# Side-chain replacements in a minibinder against a YfcL family protein

The starting design was a helical minibinder of 93 residues, set against a largely helical surface of its target, a YfcL family protein.

Target sequence: MGSSMDFDQLVEQLETVFDEAVVSGTDDELFASGYLRGHFDLVVAQLEMAGETQPENIMPALREAVHKTRHELSPADQAHINNVIDKLALKATNGNAA

Starting design: RRRPRGLGGIERLLVERAKALPEPLQEAIAELLEEEPPPRDSSAAVRARGEEVFGEVAGEVDDEDRDEALRIYLPLKPSQAPLRRAAIRAIRQ

Predicted starting complex, target first:
């Protein structure tokens, strides 16, 4: 039984959300997950480059990145993206809140 | 940049899946990834464009291959441009 996850462990756990979408998601979920995965990969890289690899930094940075670009998407795609964000947040909370 | 952001783990997987497809579908994926996405209704329009193009690929492809091509293309199309360009290059190698 693990305690809090470190940055790399949390990244790995969050990646399972995207992996599930690639394997078994609907077409809308595939699109939304691909959109989010692009921002996720950039956010992780930026945090690593800045030396800010605390696990609690991932979700706020991801939400900010997505917030800045969400207006480019249809309301339906925004809803699908929000659903994936909720799945990510749940994993991040369950993994690190303990 | 500490790590090349061309291809992460899932994008490498998608490229590997693409390269397992018949070559005409590999090129169709790359060509679709190069197209500009529409500004609104992007998920539906992107899917419809993919279905149109993959449906027109003839020869040694079947509907399962076309469905797989669509499932590879859909998550790659909305990715950030540097990542999308890296996937295109990798598919064509």
């Amino acid at each position: 039984m693990g305690s809090s996850m470190d940055f790399d462990q949390l990244v790995e756990q969050l990646e399972t959300v995207f992996d599930e979408a690639v394997v078994s998601g609907t077409d809308d979920e595939l699109f939304a997950s691909g959109y989010l995965r692009g921002h996720f990969d950039l956010v992780v890289a930026q945090l690593e480059m800045a030396g800010e690899t605390q696990p609690e930094n991932i979700m706020p940075a991801l939400r900010e990145a997505v917030h800045k670009t969400r207006h480019e998407l249809s309301p339906a795609d925004q809803a699908h993206i929000n659903n994936v964000i909720d799945k990510l947040a749940l994993k991040a909370t369950n993994g690190n809140a303990a | 940049r500490r790590r090349p952001r061309g291809l992460g783990g899932i994008e490498r997987l998608l490229v590997e899946r693409a390269k397992a497809l018949p070559e005409p579908l590999q090129e169709a994926i790359a060509e679709l990834l190069e197209e500009e996405p529409p500004p609104r209704d992007s998920s539906a329009a992107v899917r419809a464009r993919g279905e149109e193009v993959f449906g027109e690929v003839a020869g040694e492809v079947d509907d399962e291959d076309r469905d797989e091509a669509l499932r590879i293309y859909l998550p790659l199309k909305p990715s950030q441009a540097p990542l999308r360009r890296a996937a295109i290059r990798a598919i064509r190698q």

Binder helix 1 laid Ile10 and Leu14 against target Val22, while helix 3 brought Ser43 and Val46 to target Phe31 and paired Arg47 with target Asp28. From helix 4, Arg71, Leu74 and Pro75 met the target around Asp27 and Leu30. The following loop placed Pro78 and Gln80 farther along the same target helix.

All complexes described here were modeled, and the binding outcomes are predictions drawn from those models rather than measurements. Each mutant was compared with its parent, the best design up to that point.

## 1. P78G

Binder Pro78, a loop residue resting on target Phe31, Gly34 and Tyr35, was replaced by glycine. The predicted effect on binding, judged against the parent, was a reduction. The mutant could not be placed reliably on the target. Glycine probably cost the loop both the nonpolar surface and the stiffness of the proline ring.

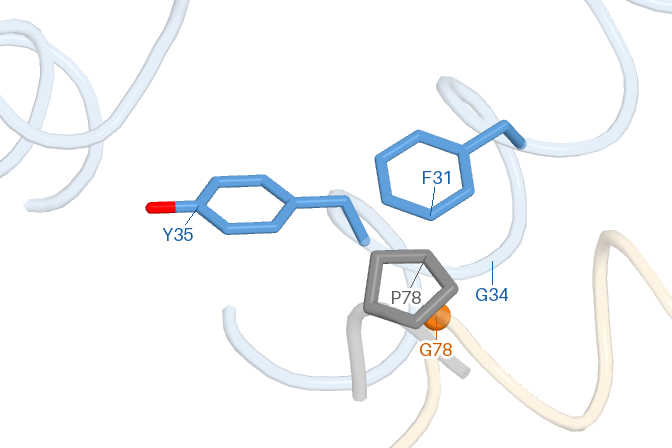
P78G beside target Phe31, Gly34 and Tyr35, with the old side chain in gray, the new residue in orange and target residues in blue. Only one of the repeated predictions is pictured each time, with dashes for its possible hydrogen bonds; the description keeps to bonds found in a majority of the models.

## 2. G9E

Gly9 in binder helix 1, which made no lasting contact with the target, became glutamate. The computed affinity roughly equaled that of the parent. Glu9 also found no partner, suggesting that the position lay outside the interface, and the parent was kept.

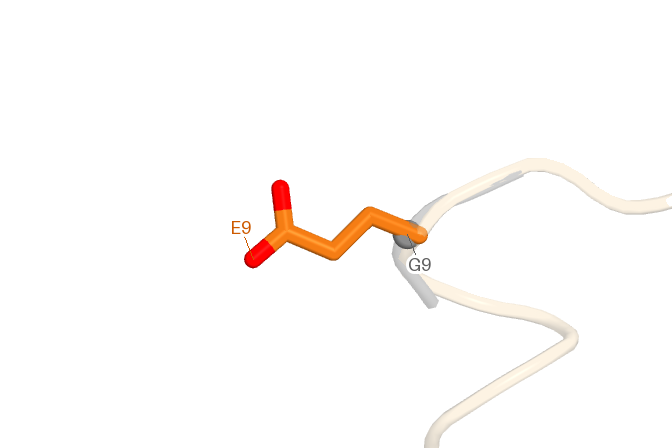
G9E, with the old binder laid onto the new pose and no target residue near enough to draw.

## 3. E11S and P78N

Serine replaced Glu11 of binder helix 1, which grazed target Arg37, and asparagine replaced Pro78, which lay on target Phe31, Gly34 and Tyr35. The pair was predicted to leave the binder holding the target far less tightly. No dependable complex emerged. A polar amide may suit the aromatic patch poorly, but the two replacements could not be judged separately.

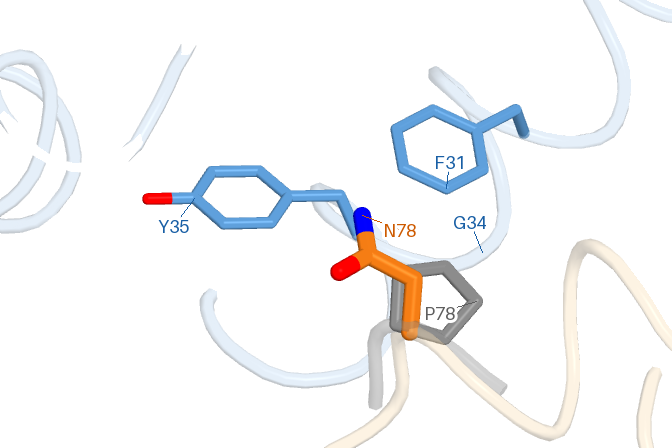
P78N with target Phe31, Gly34 and Tyr35.

## 4. R3F and R71G

Binder Arg3, a loop residue just reaching target Val44, became phenylalanine. Arg71 in helix 4, which hydrogen-bonded to the backbone of target Gly25 and leaned on target Leu30, became glycine. The modeled effect was a reduction in binding relative to the parent, and the mutant's placement was uncertain. Loss of the Arg71 contacts was a plausible cause, although R3F may have contributed.

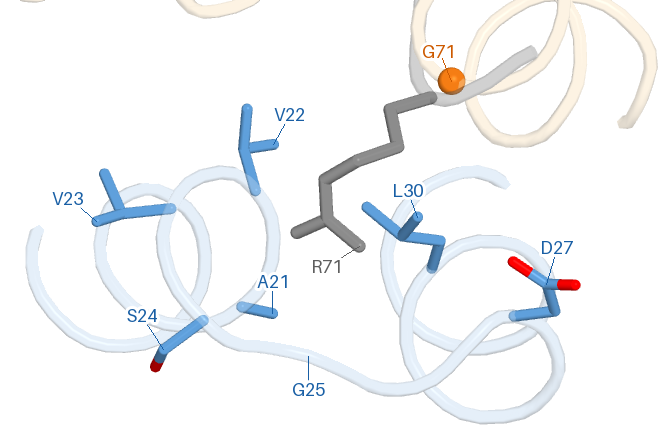
R71G near target Val22, Gly25, Asp27 and Leu30.

## 5. S43P

Proline replaced Ser43 of binder helix 3, which touched target Phe31 and hydrogen-bonded to target Asp77 through both backbone and side chain. The predicted affinity trailed that of the parent. Pro43 contacted target Phe31 and Leu73 but made neither bond, while binder Arg47 and Pro78 lost their packing against target Asp27 and Phe31, respectively. Proline has no backbone NH to donate, which likely explained part of the loss.

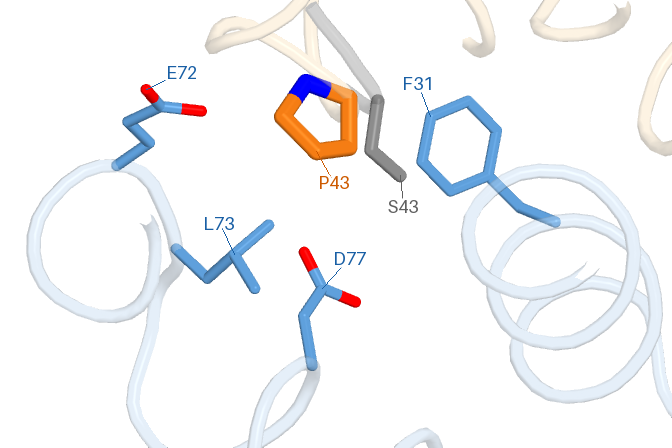
S43P with target Phe31, Glu72, Leu73 and Asp77, the old binder laid onto the new pose.

## 6. R71V

Binder Arg71 alone was changed to valine, at the site touching target Gly25 and Leu30. This was expected to leave the binder attached far more weakly than the parent. The modeling settled on no trustworthy arrangement. A short, branched side chain presumably could reproduce neither arginine's reach nor its hydrogen bond to the target backbone.

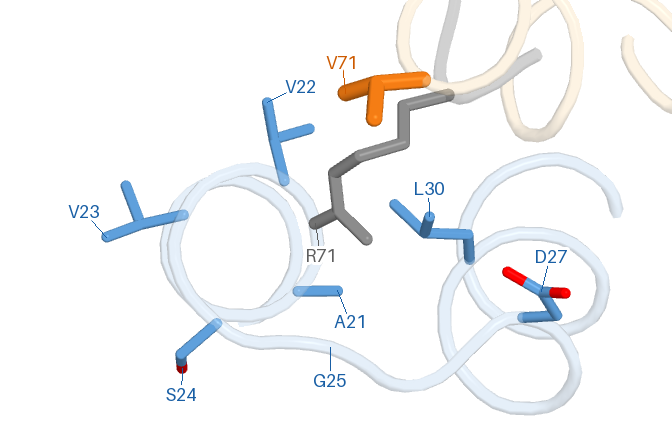
R71V near target Val22, Gly25, Asp27 and Leu30.

## 7. S43A and P78Y

Alanine replaced binder Ser43, the partner of target Phe31 and Asp77, and tyrosine replaced binder Pro78 over target Phe31, Gly34 and Tyr35. The computed effect on binding was a large reduction, with no reliable geometry to inspect. The missing serine hydroxyl, the bulk of tyrosine or both could have been responsible.

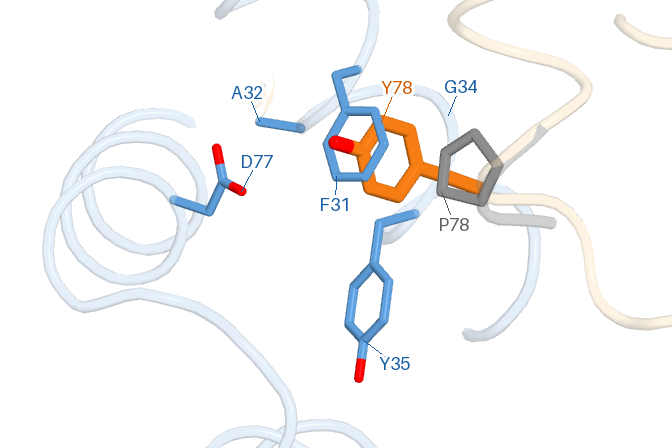
P78Y with target Phe31, Gly34, Tyr35 and Asp77, the mutant laid onto the earlier design's pose.

## 8. S43E

Binder Ser43, with its contact to target Phe31 and its bonds to target Asp77, next became glutamate. The predicted affinity was about equal to that of the parent, which was retained. Glu43 lay against target Asp28 and Phe31 and kept the backbone bond to Asp77, despite bringing its negative charge near both aspartates. Taken with S43P, this suggested that the backbone bond mattered more than the hydroxyl.

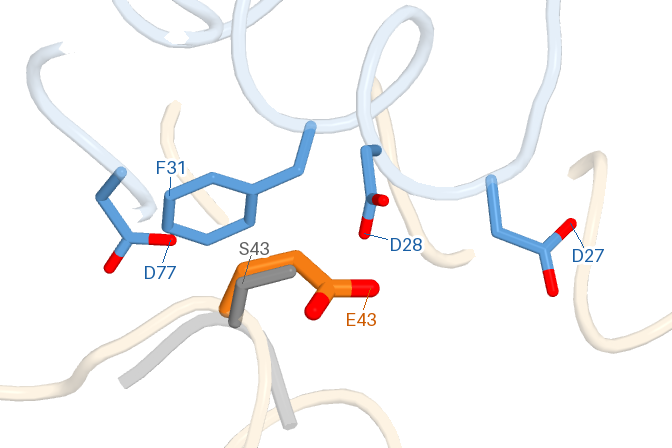
S43E among target Asp27, Asp28, Phe31 and Asp77.

## 9. P75F

Pro75 in binder helix 4, which touched only target Leu30, was replaced by phenylalanine. The replacement was predicted to leave the binder gripping the target far more tightly. Phe75 kept Leu30 and also reached target Val22, Ser33, Gly34 and Arg37. Its broad ring probably filled space that proline had left empty, and removing proline may also have steadied the helix. This mutant became the parent.

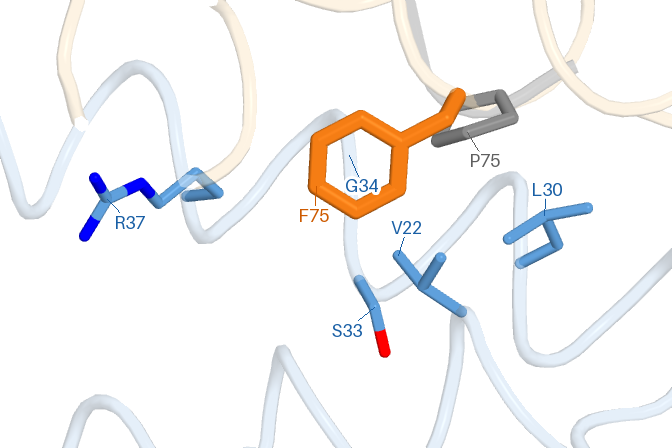
P75F with target Val22, Leu30, Ser33, Gly34 and Arg37.

## 10. R3P

Binder Arg3, whose loop position had no persistent target contact in the new parent, became proline. The modeled effect on binding was essentially neutral. Pro3 was likewise unengaged, and binder Arg47 lost its packing against target Asp27 at no evident cost. The parent stayed unchanged.

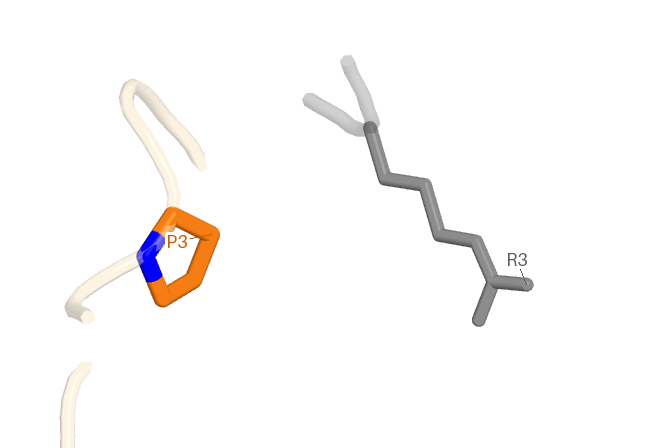
R3P, with the old binder laid onto the new pose and no target residue within drawing distance.

## 11. P78Y

Tyrosine was now introduced alone at binder Pro78, the residue covering target Phe31, Gly34 and Tyr35. The computed affinity fell far short of the parent's. Tyr78 retained only Phe31. Binder Ile10 and Val46 lost touch with target Arg37 and Phe31, respectively, although binder Arg40 gained target Glu72. The site appeared to need a compact ring, with tyrosine too large to seat properly.

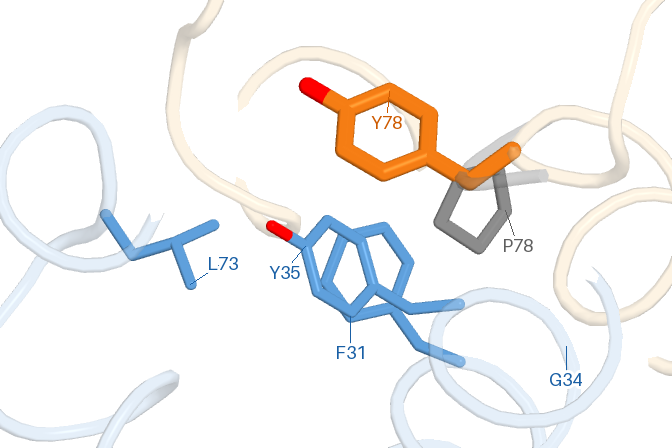
P78Y with target Phe31, Gly34, Tyr35 and Leu73.

## 12. E11L

Leucine replaced binder Glu11, which in this parent lay against target Arg37 and formed a salt bridge with it. The mutant was expected to bind less tightly. Leu11 made no stable contact, and binder Ile10 left target Asp19 while binder Leu13 met target Val22. Loss of the charge pair was the likely cause.

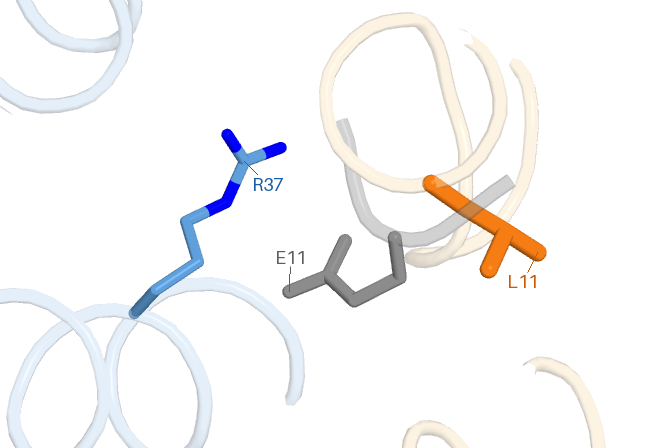
E11L beside target Arg37.

## 13. R3P and D41I

Proline again replaced the unengaged binder Arg3, and isoleucine replaced Asp41, a binder loop residue joined to target Glu72 by a hydrogen bond between backbones. The predicted effect on binding, judged against the parent, was an improvement. Ile41 kept that bond and added packing against target Phe31, although binder Ser43 lost its side-chain bond to target Asp77. Because R3P alone had been neutral, the gain probably came from placing a nonpolar side chain beside the aromatic ring. Both replacements were carried forward.

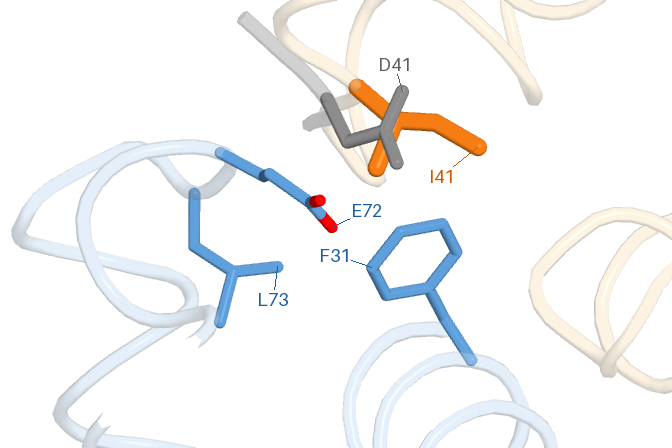
D41I with target Phe31, Glu72 and Leu73.

## 14. I10A

Ile10 in binder helix 1, then in contact with target Phe18, Asp19 and Arg37, was shortened to alanine. The modeled affinity exceeded that of the parent. Ala10 still touched Phe18, and its backbone hydrogen-bonded to Asp19. Binder Arg5 gained packing against target Val44 and a salt bridge with target Glu48, while the backbone of binder Gly6 bonded to target Arg37. The smaller side chain may have let the helix and preceding loop settle closer. This mutant became the parent.

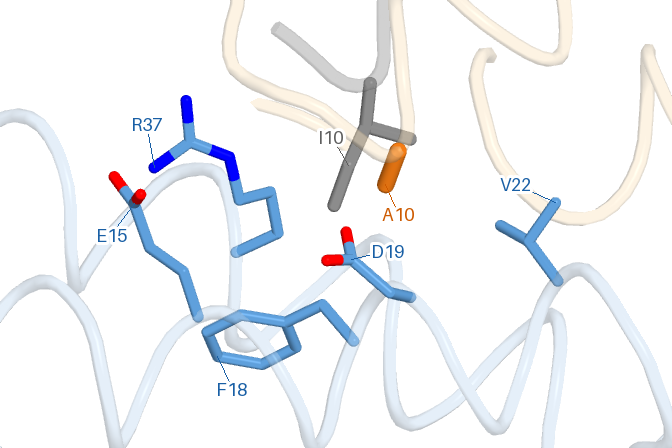
I10A among target Glu15, Phe18, Asp19, Val22 and Arg37.

## 15. L14I

Leu14 in binder helix 1, resting on target Val22, became its isomer isoleucine. The replacement was predicted to loosen binding. Ile14 still touched Val22, but binder Gly6 and Phe75 lost target Arg37, binder Gln80 lost target Leu42, and binder Glu11 approached the like charge of target Asp41. Branching nearer the backbone perhaps shifted the binder, and contacts gained by Ser43 and Leu74 with target Asp77 and Phe31 apparently did not compensate.

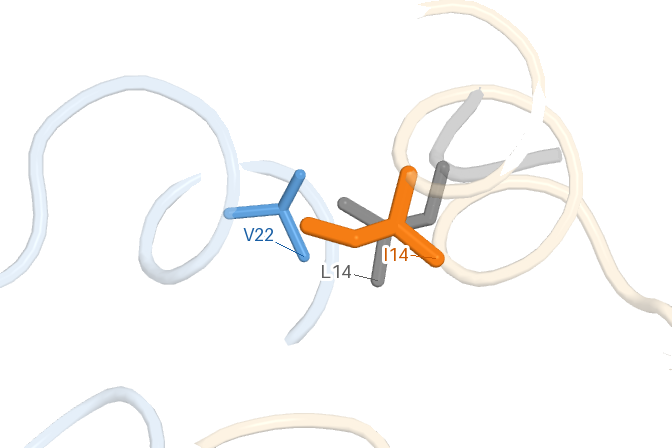
L14I beside target Val22.

## 16. A10L and R40V

Leucine replaced binder Ala10, the partner of target Phe18 and Asp19, and valine replaced Arg40, a binder loop residue lying against target Glu72. The computed effect was a reduction in binding. Leu10 contacted target Phe18, Asp19 and Val22, and Val40 contacted target Glu72 and Leu73. However, the backbone bond to Asp19 disappeared, as did bonds from binder Gly6 to target Arg37 and from binder Arg17 to target Val22. Renewed bulk at position 10 would fit the I10A result, but R40V could not be excluded as a cause.

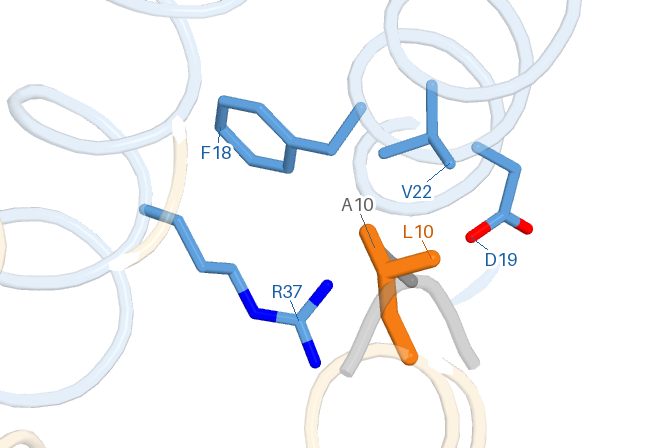
A10L with target Phe18, Asp19, Val22 and Arg37.

## 17. P39K and S79H

In the binder's loops, lysine replaced Pro39, which skimmed target Glu72, and histidine replaced Ser79, which lightly brushed target Gly34 and Gly38. The predicted affinity approximately matched that of the parent. Lys39 remained marginal, whereas His79 hydrogen-bonded to the backbone of target Gly34 and lay against it and Arg37. The contacts did not explain the lack of a gain, and neither replacement was kept.

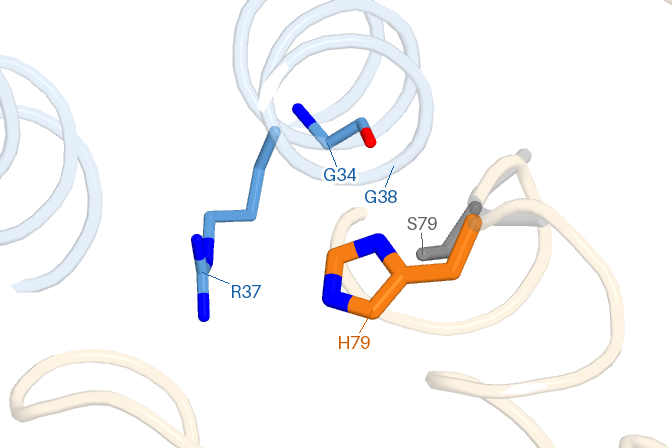
S79H with target Gly34, Arg37 and Gly38.

## The resulting design and the target's preferences

The best design was mutant 14, carrying R3P, I10A, D41I and P75F. It was predicted to bind far better than the starting design, and its interface was modeled with confidence.

Final sequence: RRPPRGLGGAERLLVERAKALPEPLQEAIAELLEEEPPPRISSAAVRARGEEVFGEVAGEVDDEDRDEALRIYLFLKPSQAPLRRAAIRAIRQ

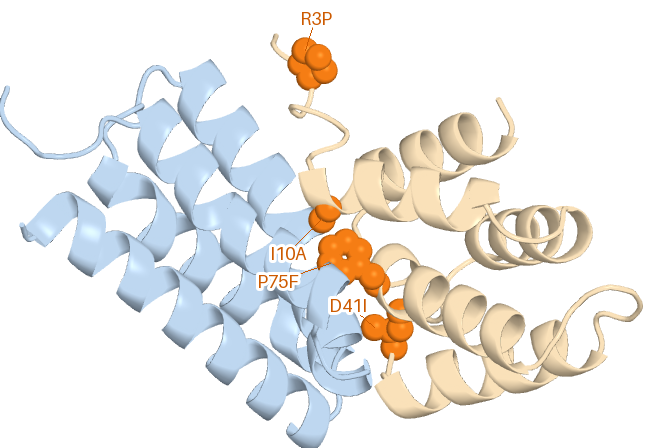
The whole final complex, with the target in pale blue, the binder in pale orange and side chains that differ from the start as orange spheres.

The predictions favored a nonpolar center over target Leu30, Phe31 and Gly34, formed by an aromatic ring at binder position 75, a compact proline at 78 and probably a hydrophobic side chain at 41. Around it, they favored binder Arg71 reaching the backbone of target Gly25, Glu11 pairing with target Arg37, and a residue at 43 whose backbone could bond to target Asp77. Binder helix 1 fared best with a small side chain at 10 and leucine at 14, against target Phe18 and Val22.

The predictions argued against glycine or tyrosine at binder position 78, proline at 43, a short side chain at 71, loss of the charge at 11, bulk at 10 and isoleucine at 14. Added size was favored where it appeared to fill open space without displacing neighboring contacts.